Client: The target is the Sigma 54 modulation protein / S30EA ribosomal protein from Alphaproteobacteria: MLVQINTDNRVEGNEVANAAIEERLRERLSRFADRLTRVEVHVRDVDGDRNGGQGIAVSLEARPAGGQPIAVNDQAATVDSAVAGALRKAVDILDRSFAKQDAVR

The starting nanobody, numbered sequentially along its chain, is: EVQLVESGGGLVQPGGSLRLSCAASGFTFSASFMSWVRQAPGKGLEWVAVILSIGGYTDYVDSVKGRFTISRDNAKKSLYLQMNSLRAEDTAVYYCARVDYYIFGGRGPAFLVRGQGTLVTVSS

A model of the two together, with the target as the first chain:
């Protein structure tokens, strides 16, 4: 499973921070790892929102070896929370998608 | 509070063009997936187009491919639908919508929030 992390210029995107995000992705997606070819994550600072403190946006694309790619997004006050939210949505969709594939043999 | 306000609808002859606009507020527009949906008189909602926040990816329902173009301006927090070569079957109320996810392959997104709509009538 290839993992690509992209952060915008206003997000703290040093090598250590990106490695922590990748480790979390690989951990949460580990049961799908042999069925995914690529996961791409974009992290952006979307200007601190006065209405909820949701200044970090994450978009995640997951590409299975078979089936259709998916894209999800989430926003939160921190990188960790926004990544966790996007991963939760991605896991839910991938579980449903692969369960459907496995039922059709 | 999330607000989506559509405009630009009207009466147009077959073969004509219109450009719809959607003004967005109350959420981070640049990070959101956006869509146009429509409802013809007496029909259910039909997904028309989607534009993702990543990579500028767009997709359309088959019946409008090559005629309609979805676009966005993140600085103006605005979504657009350029409609060319309009046909009578394009007559509908058109809604701007915010969506959380998209499954590629043209099945359309699930809708979270939509505006009040703008009426497009294509008639001779």
């Amino acid at each position: 499973m290839l993992v690509q992390i992209n952060t915008d210029n206003r997000v703290e995107g040093n090598e250590v921070a990106n490695a922590a995000i990748e480790e979390r992705l690989r951990e949460r997606l580990s049961r799908f790892a042999d069925r995914l070819t690529r996961v791409e994550v974009h992290v952006r600072d979307v200007d601190g929102d006065r209405n909820g403190g949701q200044g970090i946006a994450v978009s995640l694309e997951a590409r299975p070896a078979g089936g259709q790619p998916i894209a999800v997004n989430d926003q939160a006050a921190t990188v960790d929370s926004a990544v966790a939210g996007a991963l939760r949505k991605a896991v839910d969709i991938l579980d449903r998608s692969f369960a459907k594939q496995d039922a059709v043999r | 509070e999330v607000q989506l306000v559509e405009s630009g609808g009207g009466l147009v002859q077959p073969g004509g063009s219109l450009r719809l606009s959607c003004a967005a507020s109350g959420f981070t527009f640049s990070a959101s997936f956006m869509s146009w949906v429509r409802q013809a008189p007496g029909k259910g909602l039909e997904w028309v187009a989607v534009i993702l926040s990543i990579g500028g990816y767009t997709d359309y329902v088959d019946s409008v491919k090559g005629r309609f173009t979805i676009s966005r301006d993140n600085a103006k927090k605005s979504l657009y639908l350029q409609m060319n070569s309009l046909r009578a079957e394009d007559t509908a109320v058109y809604y701007c919508a915010r969506v959380d996810y998209y499954i590629f392959g043209g099945r359309g997104p699930a809708f979270l929030v939509r505006g009040q709509g703008t009426l497009v009538t294509v008639s001779s």

Consultant: Every structure and every verdict on binding here comes from prediction, not measurement.

Client: The first trial is Phe33Trp/Asp100Pro/Tyr102Phe. Binder Phe33 rests on target Ala71, Val72 and Asn73. Binder Asp100 and Tyr102 pair backbones with target Asn73 and Ala71, and the aspartate also forms a salt bridge with target Lys89. Is binding diminished?

Consultant: Yes, predicted binding is diminished, and no reliable pose emerges. Proline lacks a backbone NH and may disrupt the pairing, but the edits cannot be separated.

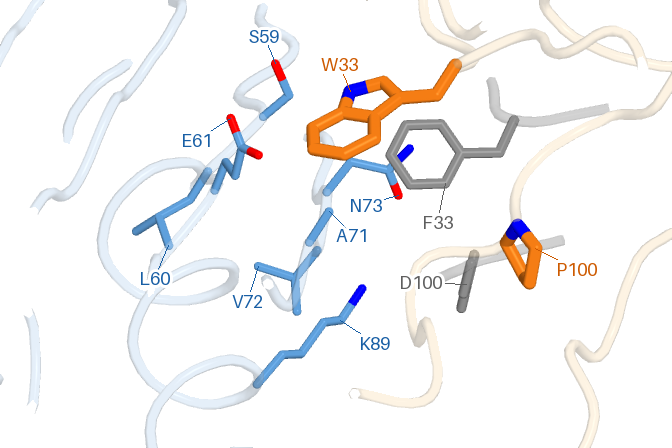
Phe33Trp/Asp100Pro near target Ala71, Asn73 and Lys89, with old side chains gray, new ones orange and target residues blue. Throughout, dashed lines are the polar contacts of just the one model drawn; the discussion ignores those that don't recur across predictions.

Client: Would Arg107Leu/Phe111Met, at CDR3 positions without steady target contact, compromise the binder's hold?

Consultant: Unlikely; the predicted hold stays about the same. Neither replacement engages the target either, and the starting design remains the current lead.

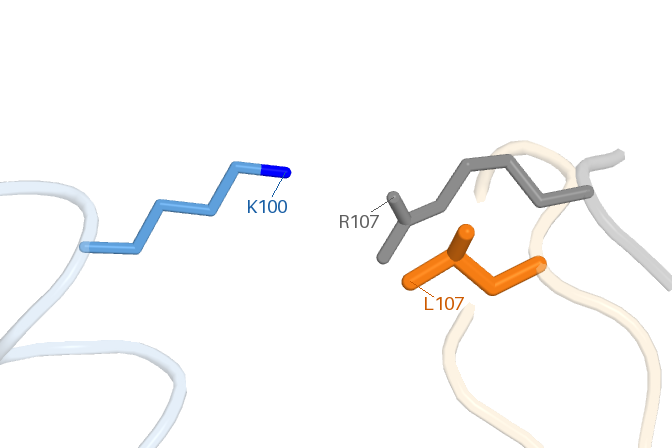
Arg107Leu with target Lys100.

Client: Binder Thr28 touches target Val46 and hydrogen-bonds to Gln75, Asp100 pairs with target Lys89, and Phe104 lies against target Glu61 and Pro69 through Ala71. Tighter or looser after Thr28Asp/Asp100Arg/Phe104Tyr?

Consultant: Looser, by prediction, with no dependable pose. Arginine may repel target Lys89, though either other edit could contribute.

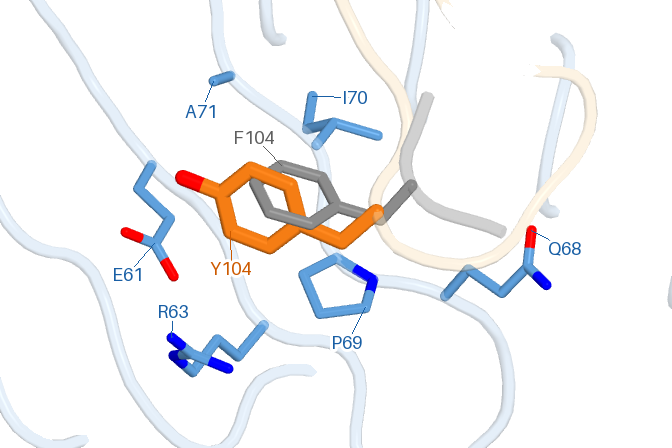
Phe104Tyr near target Glu61, Pro69 and Ile70.

Client: In CDR2, Ile54 touches target His42 and Ser59, while binder Tyr57 has no steady partner. Would Ile54Phe/Tyr57Arg be preferred over the current lead?

Consultant: Yes, it is predicted to bind better and becomes the current lead. Phe54 keeps the same partners, and Arg57 forms a salt bridge with target Glu61. Ring packing, charge pairing or both may outweigh losing Thr28's hydrogen bond and Phe104's contact with target Ala71.

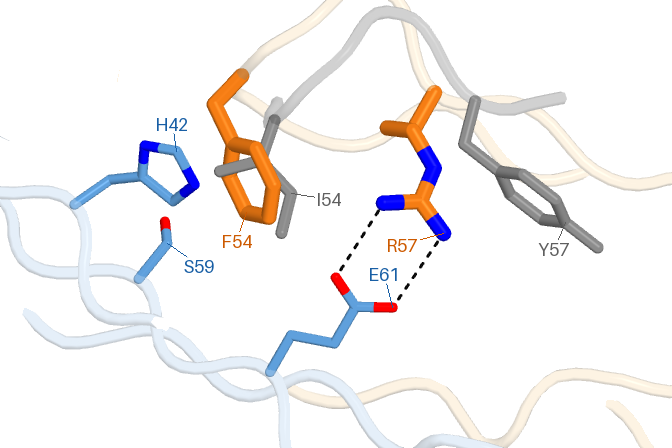
Ile54Phe/Tyr57Arg with target His42, Ser59 and Glu61.

Client: Binder Ser30 makes a backbone hydrogen bond to target Arg44. Phe33 covers target Ser59 and Ala71 through Asn73, and Phe54 meets target His42 and Ser59. Is binding diminished in Ser30Ala/Phe33Leu/Phe54Leu?

Consultant: Yes, greatly, in the prediction, and the binder cannot be placed with confidence. Leucines may fail to cover the strand surface as the flat rings do.

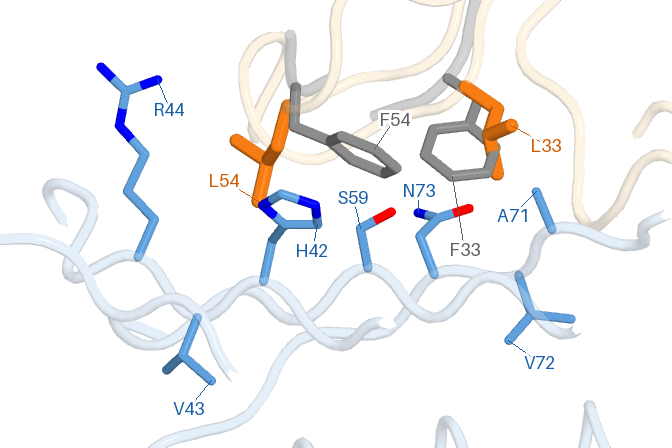
Phe33Leu/Phe54Leu near target His42, Ser59 and Val72.

Client: Would Met34Leu/Gly55Ser compromise the hold? Neither original residue contacts the target consistently.

Consultant: Unlikely; the modelled hold tightens, and both edits carry forward. Ser55 touches target His42 and hydrogen-bonds to Glu61, plausibly helping, although Leu34 could act indirectly. Binder Leu52 and Phe54 gain contact with target Glu61 and Arg44 respectively. Thr28 regains its hydrogen bond, while binder Ser30 and Ser53 lose theirs.

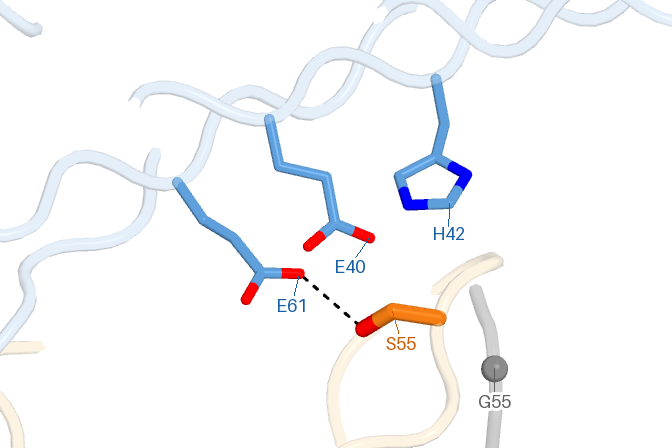
Gly55Ser with target Glu40, His42 and Glu61.

Client: Binder Phe27 and Phe29 have no steady target contacts, while Phe33 sits against target Ser59 and Ala71 through Asn73. Tighter or looser after Phe27Leu/Phe29Leu/Phe33Thr?

Consultant: Much looser, as computed, without a trustworthy pose. Threonine probably cannot replace the ring's packing, and the other phenylalanines may support CDR1's shape.

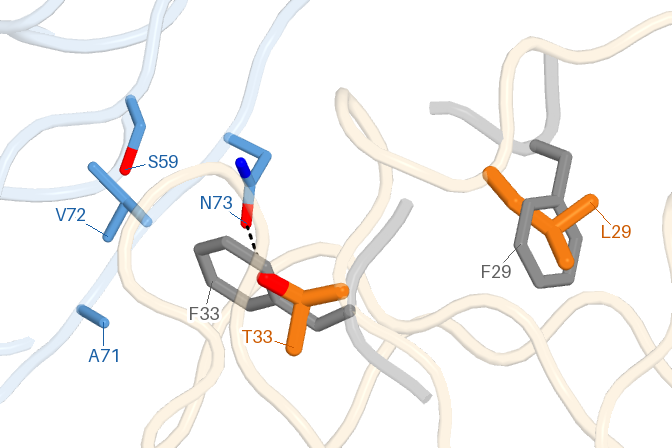
Phe29Leu/Phe33Thr with target Ser59, Ala71, Val72 and Asn73.

Client: Would Thr28Leu/Ser53Tyr be preferred? Thr28 meets target Val46 and hydrogen-bonds to Gln75; Ser53 grazes target Ser59.

Consultant: No, the current lead is predicted to bind far better. Leu28 touches both partners but lacks the hydrogen bond. Tyr53 reaches target Arg44 and bonds to Ser59's backbone, yet binder Leu52 and Ser55 lose their interactions with target Glu61. The added bulk may displace CDR2.

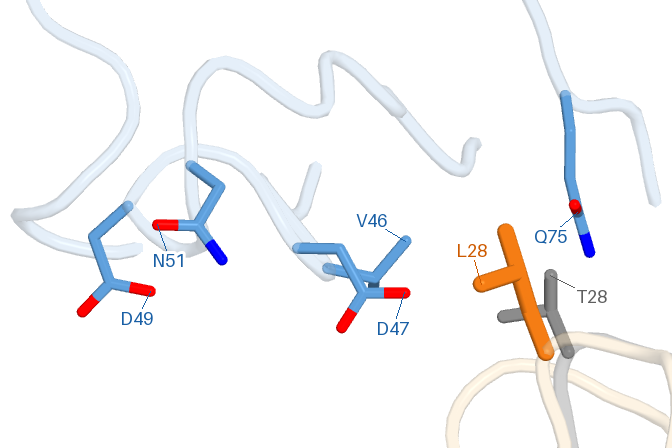
Thr28Leu near target Val46 and Gln75.

Client: Binder Ser30 and Gly105 only brush target Val46 and Gln68 respectively. Is binding diminished in Ser30Gly/Gly105Ala?

Consultant: Yes, computed binding is diminished. Gly30 loses that light touch and Ala105 keeps its own, while binder Asp100 and Phe104 actually gain interactions. The contacts do not readily explain the decline.

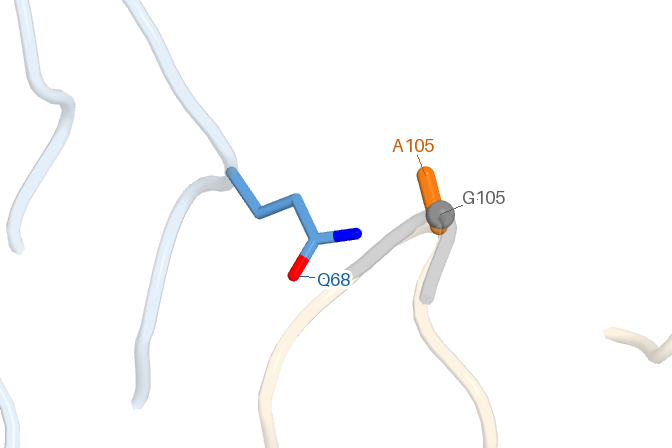
Gly105Ala with target Gln68.

Client: Would Phe54Ile/Gly105Tyr compromise the hold? Phe54 now lies against target His42, Arg44, Val46 and Ala57, and Gly105 skims target Gln68.

Consultant: Yes, the predicted hold suffers badly. Ile54 still packs broadly, and Tyr105 reaches target Pro69. However, binder Ala31, Arg57 and Ile103 lose links to target Asn73, Glu40 and Ile70 respectively, suggesting a less favorable seating.

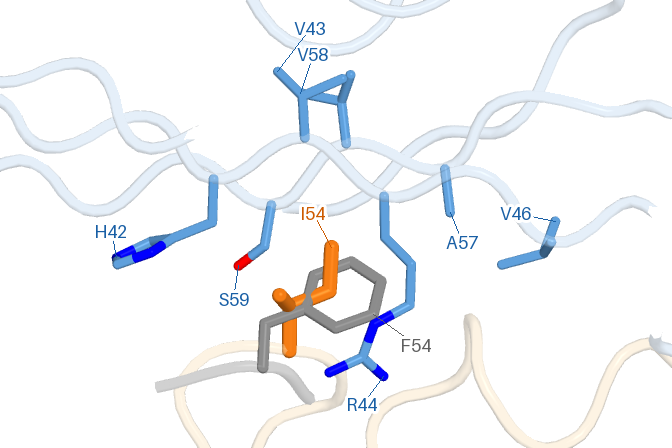
Phe54Ile among target His42, Arg44, Ala57 and Ser59.

Client: Binder Gly26 and Gly105 graze target Arg50 and Gln68, while Ser55 touches target His42 and bonds to Glu61. Tighter or looser after Gly26Tyr/Ser55Glu/Gly105Arg?

Consultant: Far looser, by prediction. Tyr26 finds no steady partner, and Arg105 still only grazes target Gln68. Glu55 bonds to target His42 and pairs with Arg44, but gives up the bond to Glu61. Negative charge near target Glu40 and Glu61 may cost more than it earns.

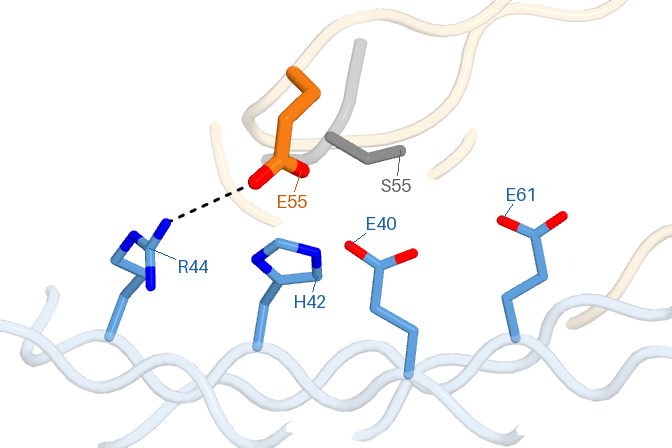
Ser55Glu with target Glu40, His42, Arg44 and Glu61.

Client: Arg57 forms salt bridges with target Glu40 and Glu61, and Phe104 rests on target Pro69, pairing with its backbone. Would Arg57Ile/Phe104Thr be preferred?

Consultant: No, the current lead is expected to bind much better. Thr104 preserves those interactions and adds others, but Ile57 scarcely reaches target Glu61. The lost salt bridges are the likelier cause, though removing the ring may matter too.

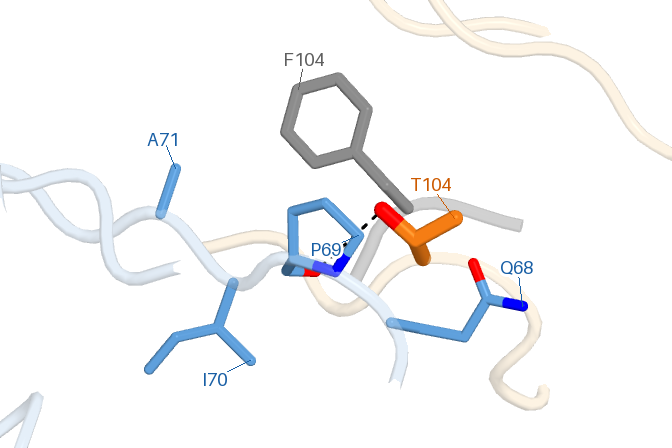
Phe104Thr near target Gln68 and Pro69.

Client: Thr28 bonds to target Gln75, Phe54 covers the patch around target His42 and Arg44, and Tyr101 contacts target Val72 and Ile93. Is binding diminished in Thr28Ser/Phe54Tyr/Tyr101Pro?

Consultant: Yes, predicted binding falls sharply, leaving no credible pose. Proline removes an aromatic side chain and may distort CDR3's paired backbone, but its effect is not isolated.

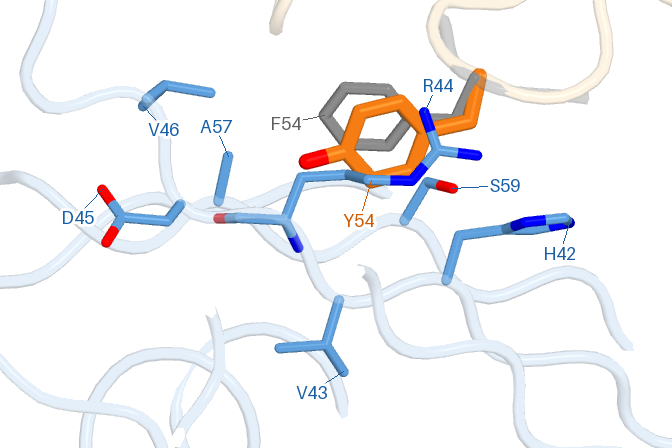
Phe54Tyr laid onto the earlier design's pose, near target His42, Arg44 and Val46.

Client: Would Ser30Glu/Asp100Glu/Leu112Asp compromise the hold? Ser30 brushes target Val46, Asp100 now only skims target Val72 and Asn73, and Leu112 has no steady contact.

Consultant: Unlikely; the hold is predicted to tighten, making this the current lead. Glu30 settles against target Val46, perhaps through its longer carbon chain. Glu100 only grazes target Asn73 and Asp112 has no steady partner, so contacts explain little of the gain.

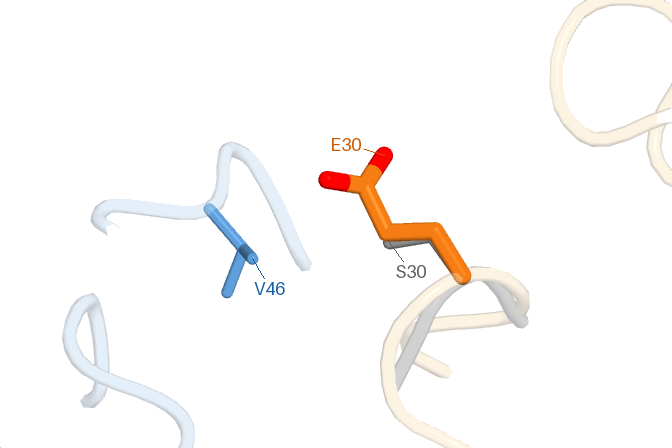
Ser30Glu with target Val46.

Client: Binder Ser32 and Val99 lightly touch target Asn73, and Ser55 engages target His42 and Glu61. Tighter or looser after Ser32Asp/Ser55Asp/Val99Ala?

Consultant: Much looser, as modelled. Asp32 and Ala99 remain marginal contacts, while Asp55 puts negative charge beside target Glu61. Repulsion is a likely cause, consistent with the earlier glutamate there. Binder Ala31 also loses its bond to target Asn73, though Glu100 gains a salt bridge with target Lys89.

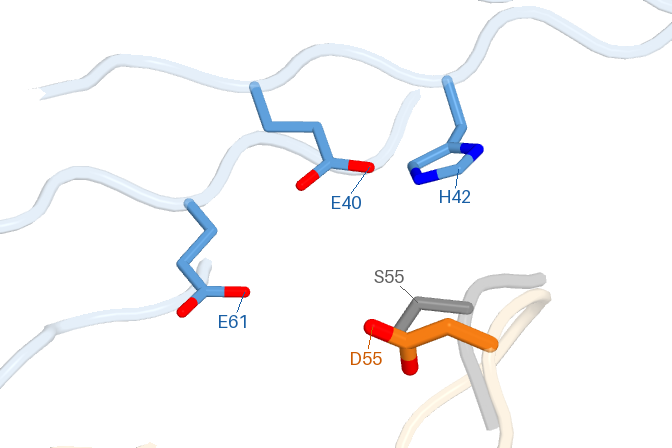
Ser55Asp with target Glu40, His42 and Glu61.

Client: Would Thr28Ile/Glu30Tyr/Tyr101Arg be preferred? Thr28 and Glu30 touch target Val46, Thr28 also bonds to target Gln75, and Tyr101 rests on target Ile93.

Consultant: No, the current lead binds better in the prediction. Tyr30 adds a bond to target Asp47's backbone, and Arg101 a salt bridge with target Asp92. But Ile28 loses target Gln75, Ala31 its bond to target Asn73, and Ser55 its contact with target His42, which may outweigh those gains.

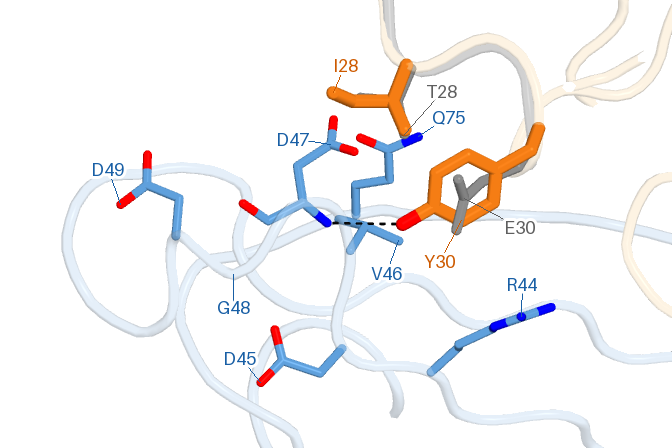
Thr28Ile/Glu30Tyr near target Arg44, Val46, Asp47 and Gln75.

Client: Phe33 covers target Ser59 and Ala71 through Asn73, and Phe54 covers target His42, Arg44, Val46 and Ala57. Is binding diminished in Phe33Tyr/Phe54Tyr?

Consultant: Yes, the predicted loss is large. Tyr33 adds hydrogen bonds to target Ser59 and Val72's backbone, while Tyr54 trades target Val46 and Ala57 for Ser59. Binder Ser55 also loses target His42. Accommodating a hydroxyl and stripping its water may cost too much at one or both sites.

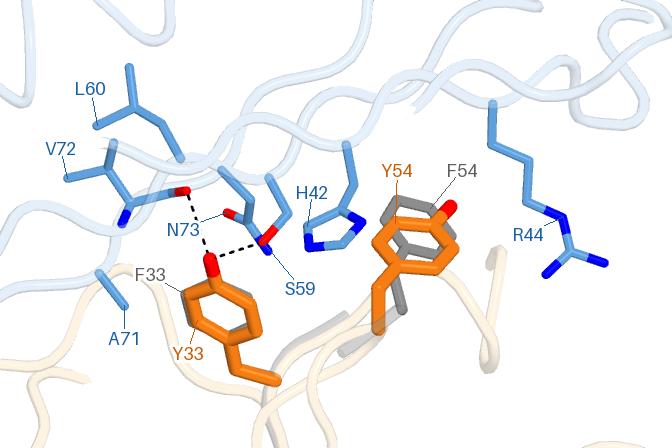
Phe33Tyr/Phe54Tyr with target His42, Arg44, Ser59 and Val72.

Client: Which design is best overall?

Consultant: The one carrying Ser30Glu/Met34Leu/Ile54Phe/Gly55Ser/Tyr57Arg/Asp100Glu/Leu112Asp. It is predicted to bind far better than the start, with moderate confidence in its interface: EVQLVESGGGLVQPGGSLRLSCAASGFTFEASFLSWVRQAPGKGLEWVAVILSFSGRTDYVDSVKGRFTISRDNAKKSLYLQMNSLRAEDTAVYYCARVEYYIFGGRGPAFDVRGQGTLVTVSS

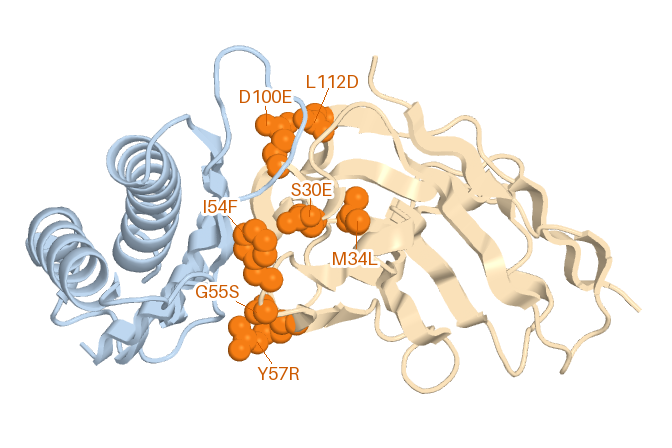
The final complex, with the target pale blue, the binder pale orange and side chains that differ from the start as orange spheres.

Client: What does this target want from a binder?

Consultant: The predictions favor phenylalanines at binder positions 33 and 54, lying on the target's strands. They favor Arg57 facing target Glu40 and Glu61, with a small, neutral hydrogen-bond donor, Ser55, alongside. In CDR1, Thr28 bonds to target Gln75, Glu30 meets target Val46, and Ala31's backbone bonds to target Asn73. In CDR3, Tyr102 and Phe104 pair backbones with target Ala71 and Pro69, while binder Tyr101 and Ile103 give hydrophobic cover to target Ile93.

They disfavor variants with an acid at 55, no positive charge at 57, smaller or hydroxylated replacements at 33 and 54, bulk at 53, or proline at 100 or 101. Because the edits come in groups, these individual preferences are inferences. Across the trials, new contacts often fail to improve predicted binding when they come at the expense of this network.